Design review of a minibinder against a DUF866 domain-containing protein

The binder covers a mostly β-strand surface of a DUF866 domain-containing protein from Baetidae, where a nonpolar patch lies among glutamate and aspartate side chains. All structures and binding outcomes described here are computed predictions, and none comes from an experiment.

The target sequence, which may be one domain of the protein: MRLGLQISCELEQIDSLKPKSDGSFSWCLKVKCGSCGTEDETWHQISEMDSDHYSDVQGDVNFHMKCKFCKRPGYIDVVKGSYKEYTEEDSGKFKTVVSFTCKGIEPVQFSFEDGWDVKVLDSNTTFENINLSEDWVEYDPKSQMPVGISEMKFQFVREHEK

The starting binder, a helical design of 75 residues: NELVEGFSPRMRRVYEEVKEDIREWMRERGVPEEEEEEFLELLPYMLEMFRGKREKIERQARKLFFKWRAYRRRR

This is the structural model for those sequences.
């Protein structure tokens, strides 16, 4: 199963917002078991760089667990090359910023957290590795204006696999 | 500020109330009147940014003040 993580936010004086693209971005997710529907209460950090082998999976996966209730295994992989920017024209609308391959478990919650890179509208100014766990406001000295990101929302959408 | 001229009556009330609160907060910290006036020029943009939500504006304006002042002191 392939899922897109879509985000929505209000951009003020921001040209683009993106997850750090070097593979180190940590996707903070809560998951549920696809078999019994039990939701895991733990926040899990899933990163493209964290890849490991498990005896029940062919190849390496970024995240693997067994359900606490039914004991069935599942995994989540970040789809390579699926990262996308959230731009000025996207402001206020949902847009897919990353995709996951999931089996046996399914993400149901997302927390924005650290690792976001920002480019200010009509300015050379950038802000790297910002935290979006709450509204973010900064001063751009070049444009002499405050810039900001607020009203963070997310959703998961099913995608067509190739 | 041109943004203030376009505020609704509700937004203008929030603006005046938040402005007074932030001005008082700055004066309690000994901020010179010149710096106070300069910083308050940013406040209308923050009202637009947060849709007039007073608590958010006050909290974020206090944080923004220190960031803005750091740049100002480099002049």
């Amino acid at each position: 199963m392939r899922l897109g993580l879509q985000i929505s936010c209000e951009l003020e004086q921001i040209d683009s917002l993106k997850p750090k693209s070097d593979g180190s971005f940590s996707w903070c997710l809560k998951v549920k078991c696809g078999s019994c529907g039990t939701e895991d209460e733990t926040w899990h950090q899933i990163s493209e760089m964290d890849s490991d082998h498990y005896s029940d999976v062919q190849g390496d996966v970024n995240f693997h667990m067994k359900c606490k209730f039914c004991k069935r295994p599942g995994y989540i992989d970040v789809v390579k090359g699926s990262y996308k920017e959230y731009t000025e024209e996207d402001s206020g609308k949902f847009k897919t910023v990353v995709s996951f391959t999931c089996k046996g478990i399914e993400p149901v919650q997302f927390s924005f957290e650290d690792g976001w890179d920002v480019k200010v509208l009509d300015s050379n100014t950038t802000f790297e590795n910002i935290n979006l766990s709450e509204d973010w406001v900064e001063y751009d000295p070049k444009s002499q204006m405050p810039v900001g990101i607020s009203e963070m929302k997310f959703q998961f959408v099913r995608e067509h696999e190739k | 500020n041109e943004l203030v001229e376009g505020f609704s009556p509700r937004m203008r009330r929030v603006y005046e109330e938040v402005k007074e609160d932030i001005r008082e907060w700055m004066r309690e910290r000994g901020v010179p009147e010149e710096e106070e006036e300069e910083f308050l020029e940013l406040l209308p943009y923050m009202l637009e940014m947060f849709r007039g939500k007073r608590e958010k504006i006050e909290r974020q304006a206090r944080k923004l003040f220190f960031k803005w002042r750091a740049y100002r002191r480099r002049r």

Target V137, Y139, P141, M145, P146 and V147 form the nonpolar patch, and E10, E12, E134, D135, E138 and E151 supply the negative charge. The binder faces them with helices 3 and 4 and the loop between the two. Each candidate is made from, and compared with, the best design so far, called the reference. Substitutions are always in the binder.

1. F50M, L64F and Y71V change three nonpolar contacts of the starting design: F50 lies against target D135 and V137, L64 against V137, E138 and Y139, and Y71 against Y139 and P141. In silico, affinity falls far below that of the reference, which is kept. The variant cannot be placed reliably on the target. Losing two aromatic rings or crowding position 64 could be responsible, but the effects cannot be separated.

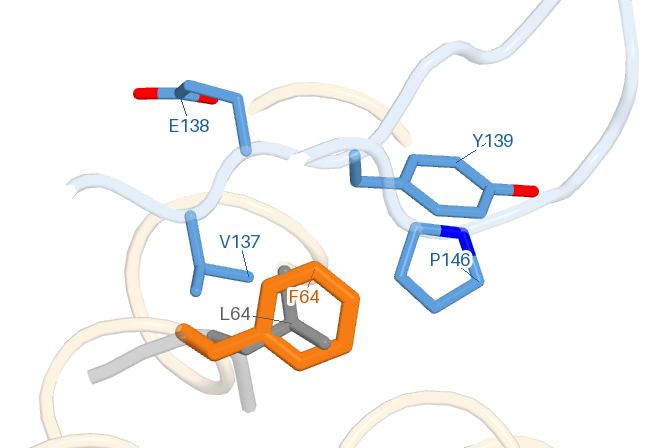
L64F beside target V137, E138, Y139 and P146, with the old side chain gray, the new one orange and target residues blue. In every panel, a dashed line is a polar contact in that particular model; some don't hold up in repeat predictions, and the text doesn't count them.

2. Y45H alters a helix 3 residue resting on target M145 and P146, and Q60N shortens a helix 4 residue touching target V137. The pair is expected to improve binding, and this candidate becomes the reference. Both new side chains keep the same partners, while binder M49 and L64 lose contact with target V137. Smaller polar residues may let the helices settle more comfortably, though the contacts do not explain the gain or assign it to either substitution.

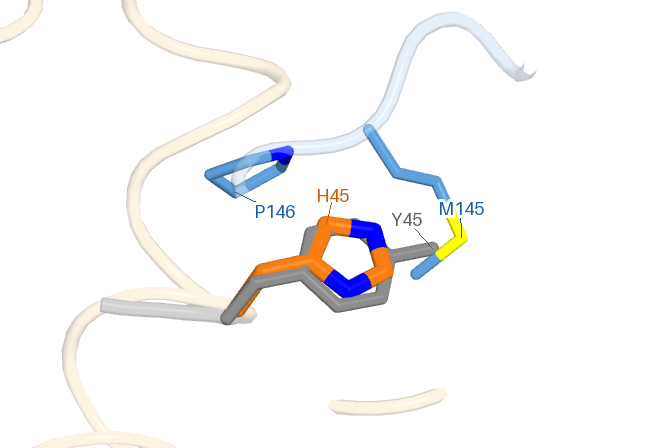
Y45H beside target M145 and P146.

3. L42F enlarges a helix 3 residue touching target Y139, and K67E reverses the charge of a helix 4 lysine that forms a salt bridge with target E138. In terms of predicted binding, they make the binder far inferior to the reference, and both are dropped. F42 reaches target Y139 and P146, and binder M49 gains a backbone hydrogen bond to target S150, but binder H45 and M46 lose target P146. E67 now sits close to target E138. Repulsion in place of attraction is a likely cause, although the larger ring may also displace its neighbors.

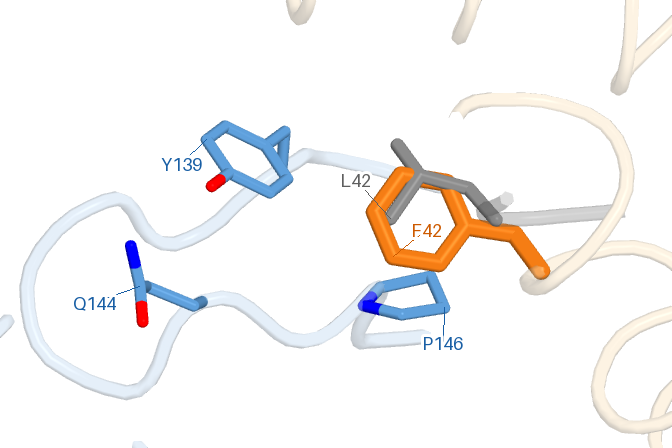
L42F beside target Y139, Q144 and P146.

4. L42E puts an acid where leucine meets target Y139, and H45A removes the ring lying on target M145 and P146. In the prediction, this mutant looks like a large step backward, so the reference stands. No dependable binding arrangement emerges. Both substitutions plausibly strip cover from the nonpolar patch, and burying a carboxylate there would carry a further cost.

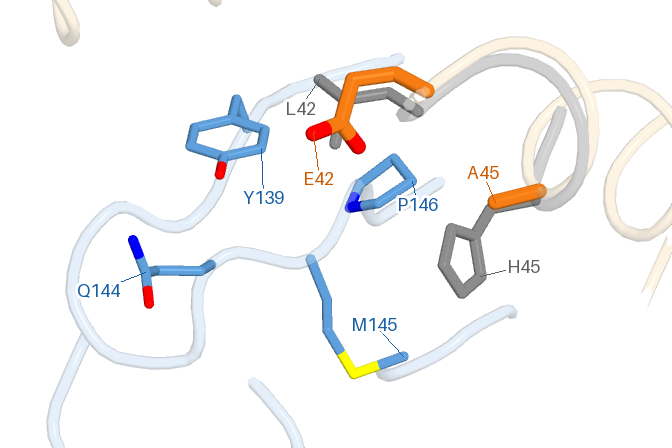
L42E and H45A with target Y139, Q144, M145 and P146.

5. R59E, L64K and Y71Q all fall in helix 4. R59 has no persistent partner, L64 touches target E138, Y139 and P146, and Y71 touches target Y139 and P141. When they are applied, modelled binding weakens sharply, and none is kept. The binder's position becomes uncertain. A likely reason is that lysine and glutamine are poor replacements for the nonpolar surfaces around target Y139, while E59 adds negative charge near an acidic loop.

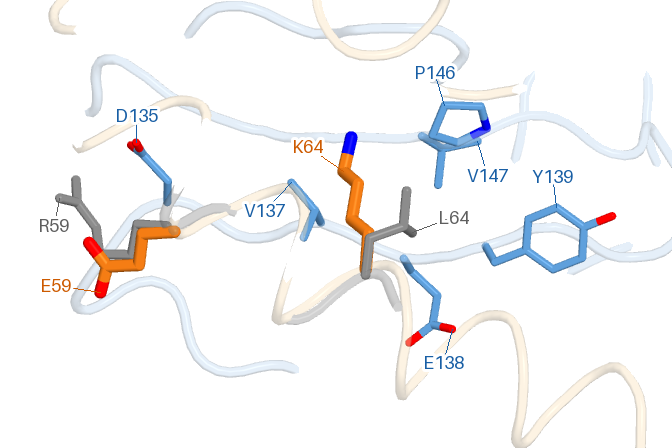
L64K and R59E, laid onto the earlier design's pose, with target D135, V137, E138, Y139 and P146.

6. K63M and K67V replace lysines paired with target E134 and E138, respectively, while W68V and Y71R replace aromatics that both touch target Y139. Computed affinity declines steeply relative to the reference, which stays. The prediction settles on no trustworthy complex. Helix 4 gives up charge pairing and aromatic packing at once, so either loss, or both, may matter.

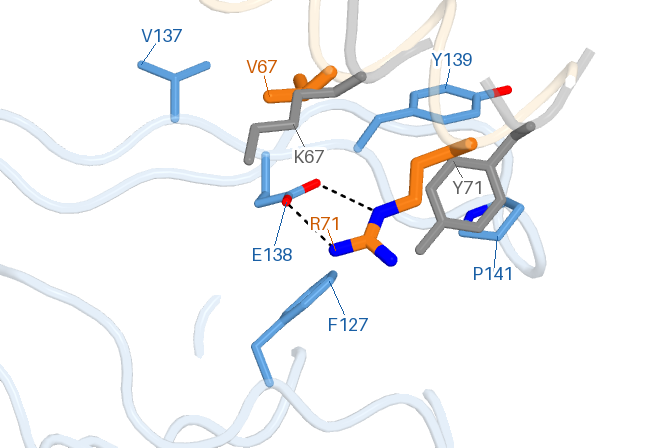
Y71R and K67V near target V137, E138, Y139 and P141.

7. V31A in a loop, L47V in helix 3 and R59K in helix 4 change residues that make no lasting contact with the target. Together they are expected to improve binding, and all three pass into the reference. K59 forms a salt bridge with target E134, while A31 and V47 remain out of contact. The new charge pair is the most visible explanation, but the two smaller side chains could also help by adjusting the binder's own packing.

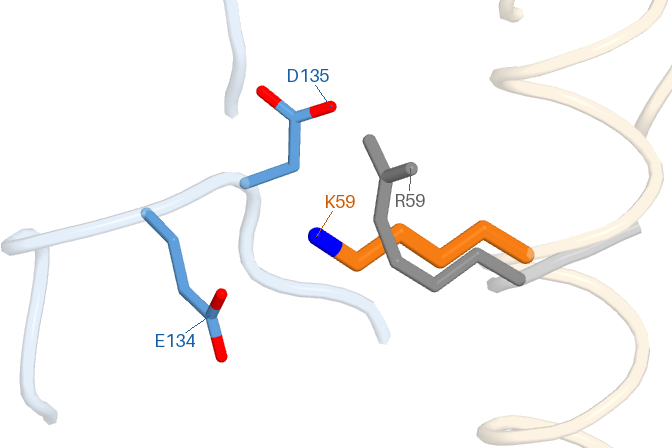
R59K beside target E134 and D135.

8. M11E and R29N alter two helix 2 residues, neither of which engages the target. For predicted binding, they leave the binder about level with the reference and are not carried forward. The new residues find no target partners either, which probably explains why the shift toward negative charge is tolerated here.

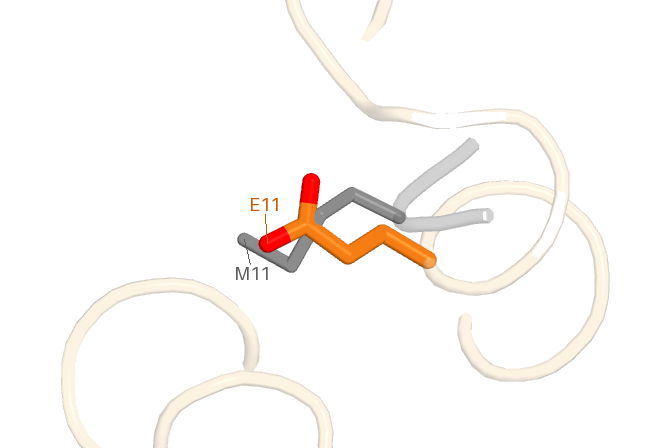
M11E, with no target residue near enough to draw.

9. K56Y, K59H, K67W and Y71E run along helix 4. K56 pairs with target D135 and E151, K59 with E134 and K67 with E138, while Y71 lies on target Y139 and P141. As modelled, the mutant looks like a major setback and is discarded. Its placement is too uncertain for contacts to be read. Removing three lysines and adding a glutamate probably spoils the charge match with this acidic surface, and the loss of the Y71 ring may compound that.

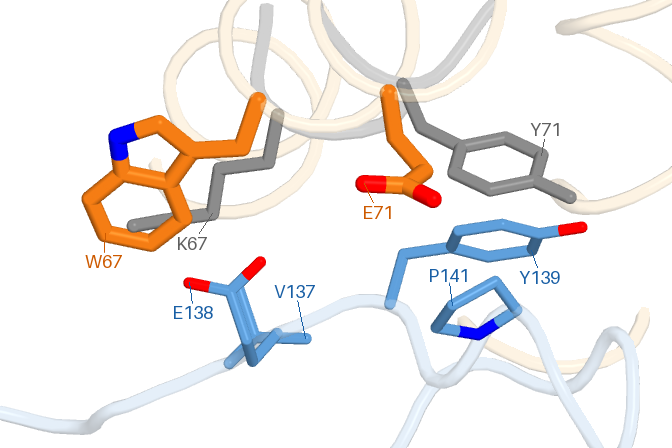
Y71E and K67W with target V137, E138, Y139 and P141.

10. L42S, K59L, L64F and R75M come together. L42 and L64 both touch target Y139, K59 pairs with target E134, and the terminal R75 only grazes target Q144. With these applied, binding is predicted to weaken greatly, and the reference holds. No well-defined complex results. Serine offers little nonpolar surface and leucine cannot form a salt bridge, so both are plausible causes. L64F also appears in candidate 1, which makes it suspect without isolating it.

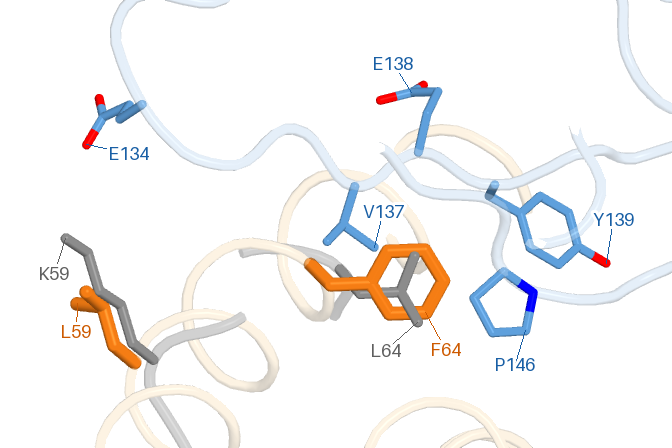
L64F and K59L with target E134, V137, E138, Y139 and P146.

11. W25L and R29L change helix 2 residues outside the interface, and M46V and K63I change two within it. M46 touches target P146, while K63 pairs with target E134, hydrogen-bonds to the D135 backbone and leans on V137. In silico, affinity is on par with the reference, which is retained. V46 has no regular target contact and I63 only brushes target V137. Binder R51 also loses its salt bridge to target E10, and binder L64 its contact with target E138. These interactions may be dispensable, unless the other changes offset their loss.

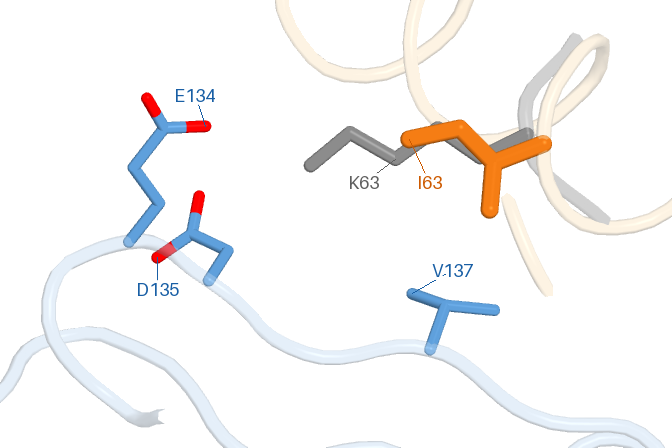
K63I beside target E134, D135 and V137.

12. M46Y, F50Y, K56S and R75I span both interface helices and the C-terminus. M46 touches target P146, F50 lies on target D135 and V137, K56 pairs with target D135 and E151, and R75 skims target Q144. The set is expected to weaken binding severely and is not adopted. The binder takes up no reliable position. The tyrosines may be too large or too polar for their sites, and serine cannot reproduce the salt bridges of K56.

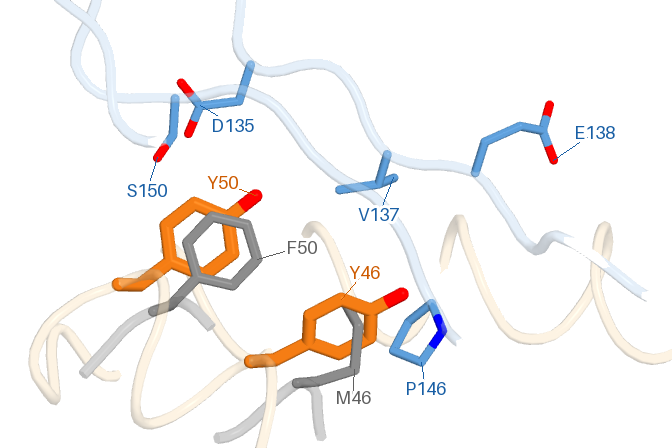
F50Y and M46Y near target D135, V137, E138, P146 and S150.

13. N1S changes the first residue and R73L one late in helix 4, neither in sustained contact with the target. In terms of modelled binding, the result is roughly equal to the reference, which remains in place. S1 and L73 likewise make no steady contact, consistent with these positions contributing little to recognition.

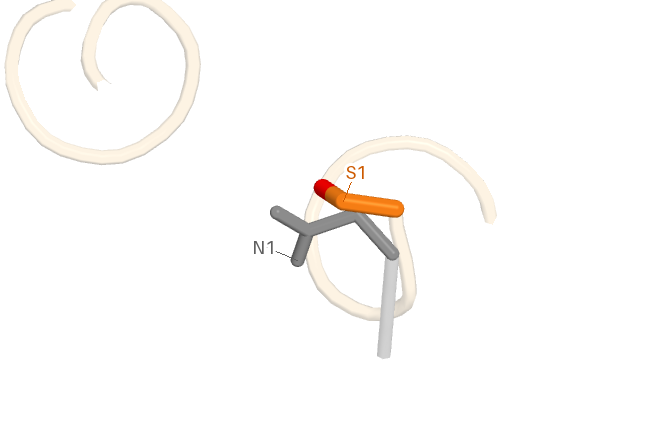
N1S, with no target residue close enough to show.

14. R29N, away from the interface, is combined with K63I, which replaces the lysine touching target E134, D135 and V137. On the prediction, this mutant looks like a wash and is set aside. I63 still rests against target V137 but makes neither the salt bridge nor the hydrogen bond. Binder K59 also pairs with target E134 in the reference, so the charge at position 63 may be redundant.

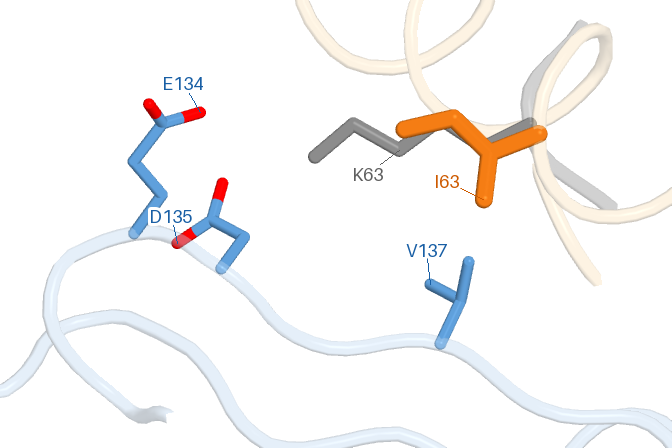
K63I with target E134, D135 and V137.

15. K63I is paired with R73L, removing the same lysine contacts with target E134, D135 and V137 along with an arginine that has no target partner. When both are applied, predicted binding persists essentially unchanged, as does the reference. I63 touches target V137, and L73 stays out of the interface. Helix 4 can apparently spare these two positive charges, suggesting that where a charge sits matters more than the total.

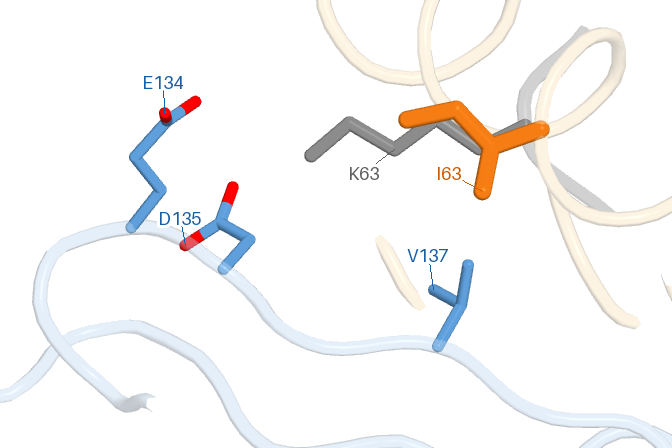
K63I next to target E134, D135 and V137.

16. L3I in helix 1 and E20R in helix 2, both outside the interface, accompany K63I at the site facing target E134, D135 and V137. Computed affinity about matches the reference, and the substitutions are not kept. Of the three new residues only I63 meets the target, again at V137. Its neutral showing with several different companions suggests that isoleucine is tolerated here but offers no advantage.

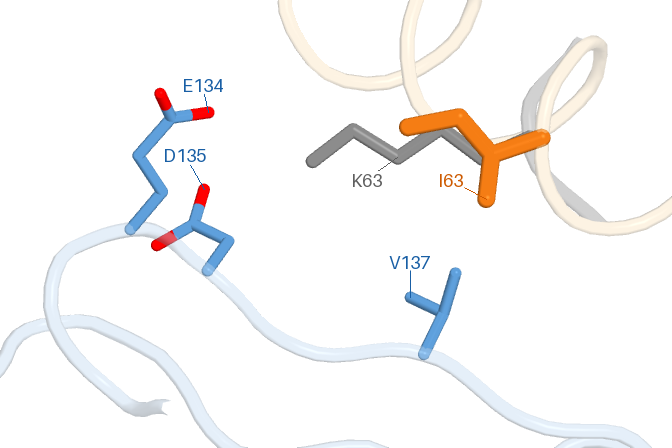
K63I and the neighboring target residues E134, D135 and V137.

17. E5R in helix 1, R29N in helix 2, P32G in the following loop and E36Q in helix 3 all replace residues without a steady target partner. The combination is expected to improve binding and becomes the reference. None of the new residues engages the target, so direct contacts do not explain the gain. A more positive binder may suit the acidic surface, although distant charge changes make little difference in candidates 8 and 13. Glycine might instead relax the loop before helix 3. R29N brings no evident gain in candidates 8 and 14, so it is unlikely to act alone.

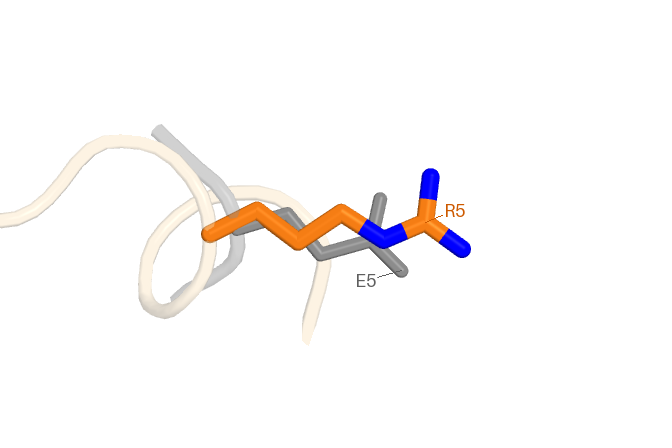
E5R, with no target residue within drawing distance.

18. M49Y and F50L change adjacent helix 3 residues. M49 lies across target E12, P146, V147 and G148, and F50 against target D135 and V137. For predicted binding, the pair makes the binder far inferior to the reference and is rejected. Y49 touches target E12, G148, I149 and S150, hydrogen-bonds to the backbone of W136 and makes a backbone hydrogen bond to S150, but it leaves P146 and V147. L50 makes only glancing contact with target D135 and S150. Binder K63 and L64 gain contact with target V137, while binder M46 loses target P146. The added hydrogen bonds apparently cannot repay the nonpolar packing that helix 3 gives up.

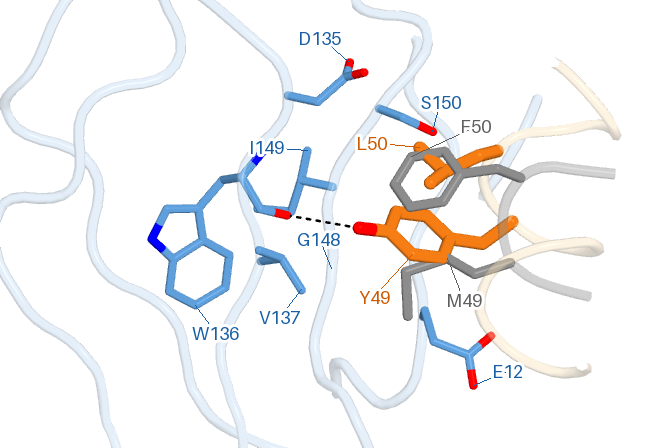
M49Y and F50L with target E12, D135, W136, V137, G148, I149 and S150.

The best design overall is candidate 17: NELVRGFSPRMRRVYEEVKEDIREWMRENGAGEEEQEEFLELLPHMVEMFRGKREKIEKNARKLFFKWRAYRRRR

It carries E5R, R29N, V31A, P32G, E36Q, Y45H, L47V, R59K and Q60N. It is predicted to bind far better than the starting design, and its interface is modelled with confidence.

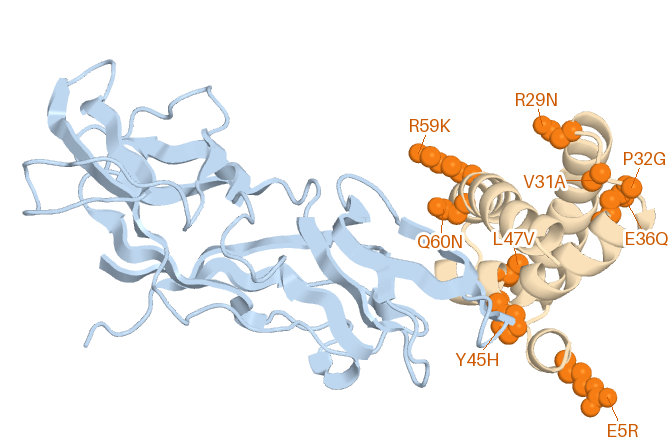
The final complex, with the target pale blue, the binder pale orange and the side chains that differ from the start as orange spheres.

The predictions favor a binder that covers the target's nonpolar patch with closely fitted aliphatic and aromatic side chains. Binder L42, L64, W68 and Y71 gather around target Y139, M49 lies along target P146 to G148, and F50 covers target V137. Every candidate that alters one of these fares far worse, though always with several substitutions at once, so the evidence is stronger for the group than for any member. Beside them, the preferred pair is H45 on target M145 and P146 and N60 on target V137.

Around the patch, the predictions favor positive side chains matched to the target's acids: binder R51 with target E10 and E12, K53 with E151, K56 with D135 and E151, K59 with E134, and K67 with E138. Binder R51 and K53 are never varied, so their importance is untested. Position 63 accepts lysine or isoleucine, position 46 tolerates valine in the one combination tried, and changes outside the interface are often neutral and sometimes helpful. The predictions argue against acids facing the target's acids, against small or charged replacements around target Y139, and against larger aromatics at binder positions 42, 49 and 64, even where they add contacts.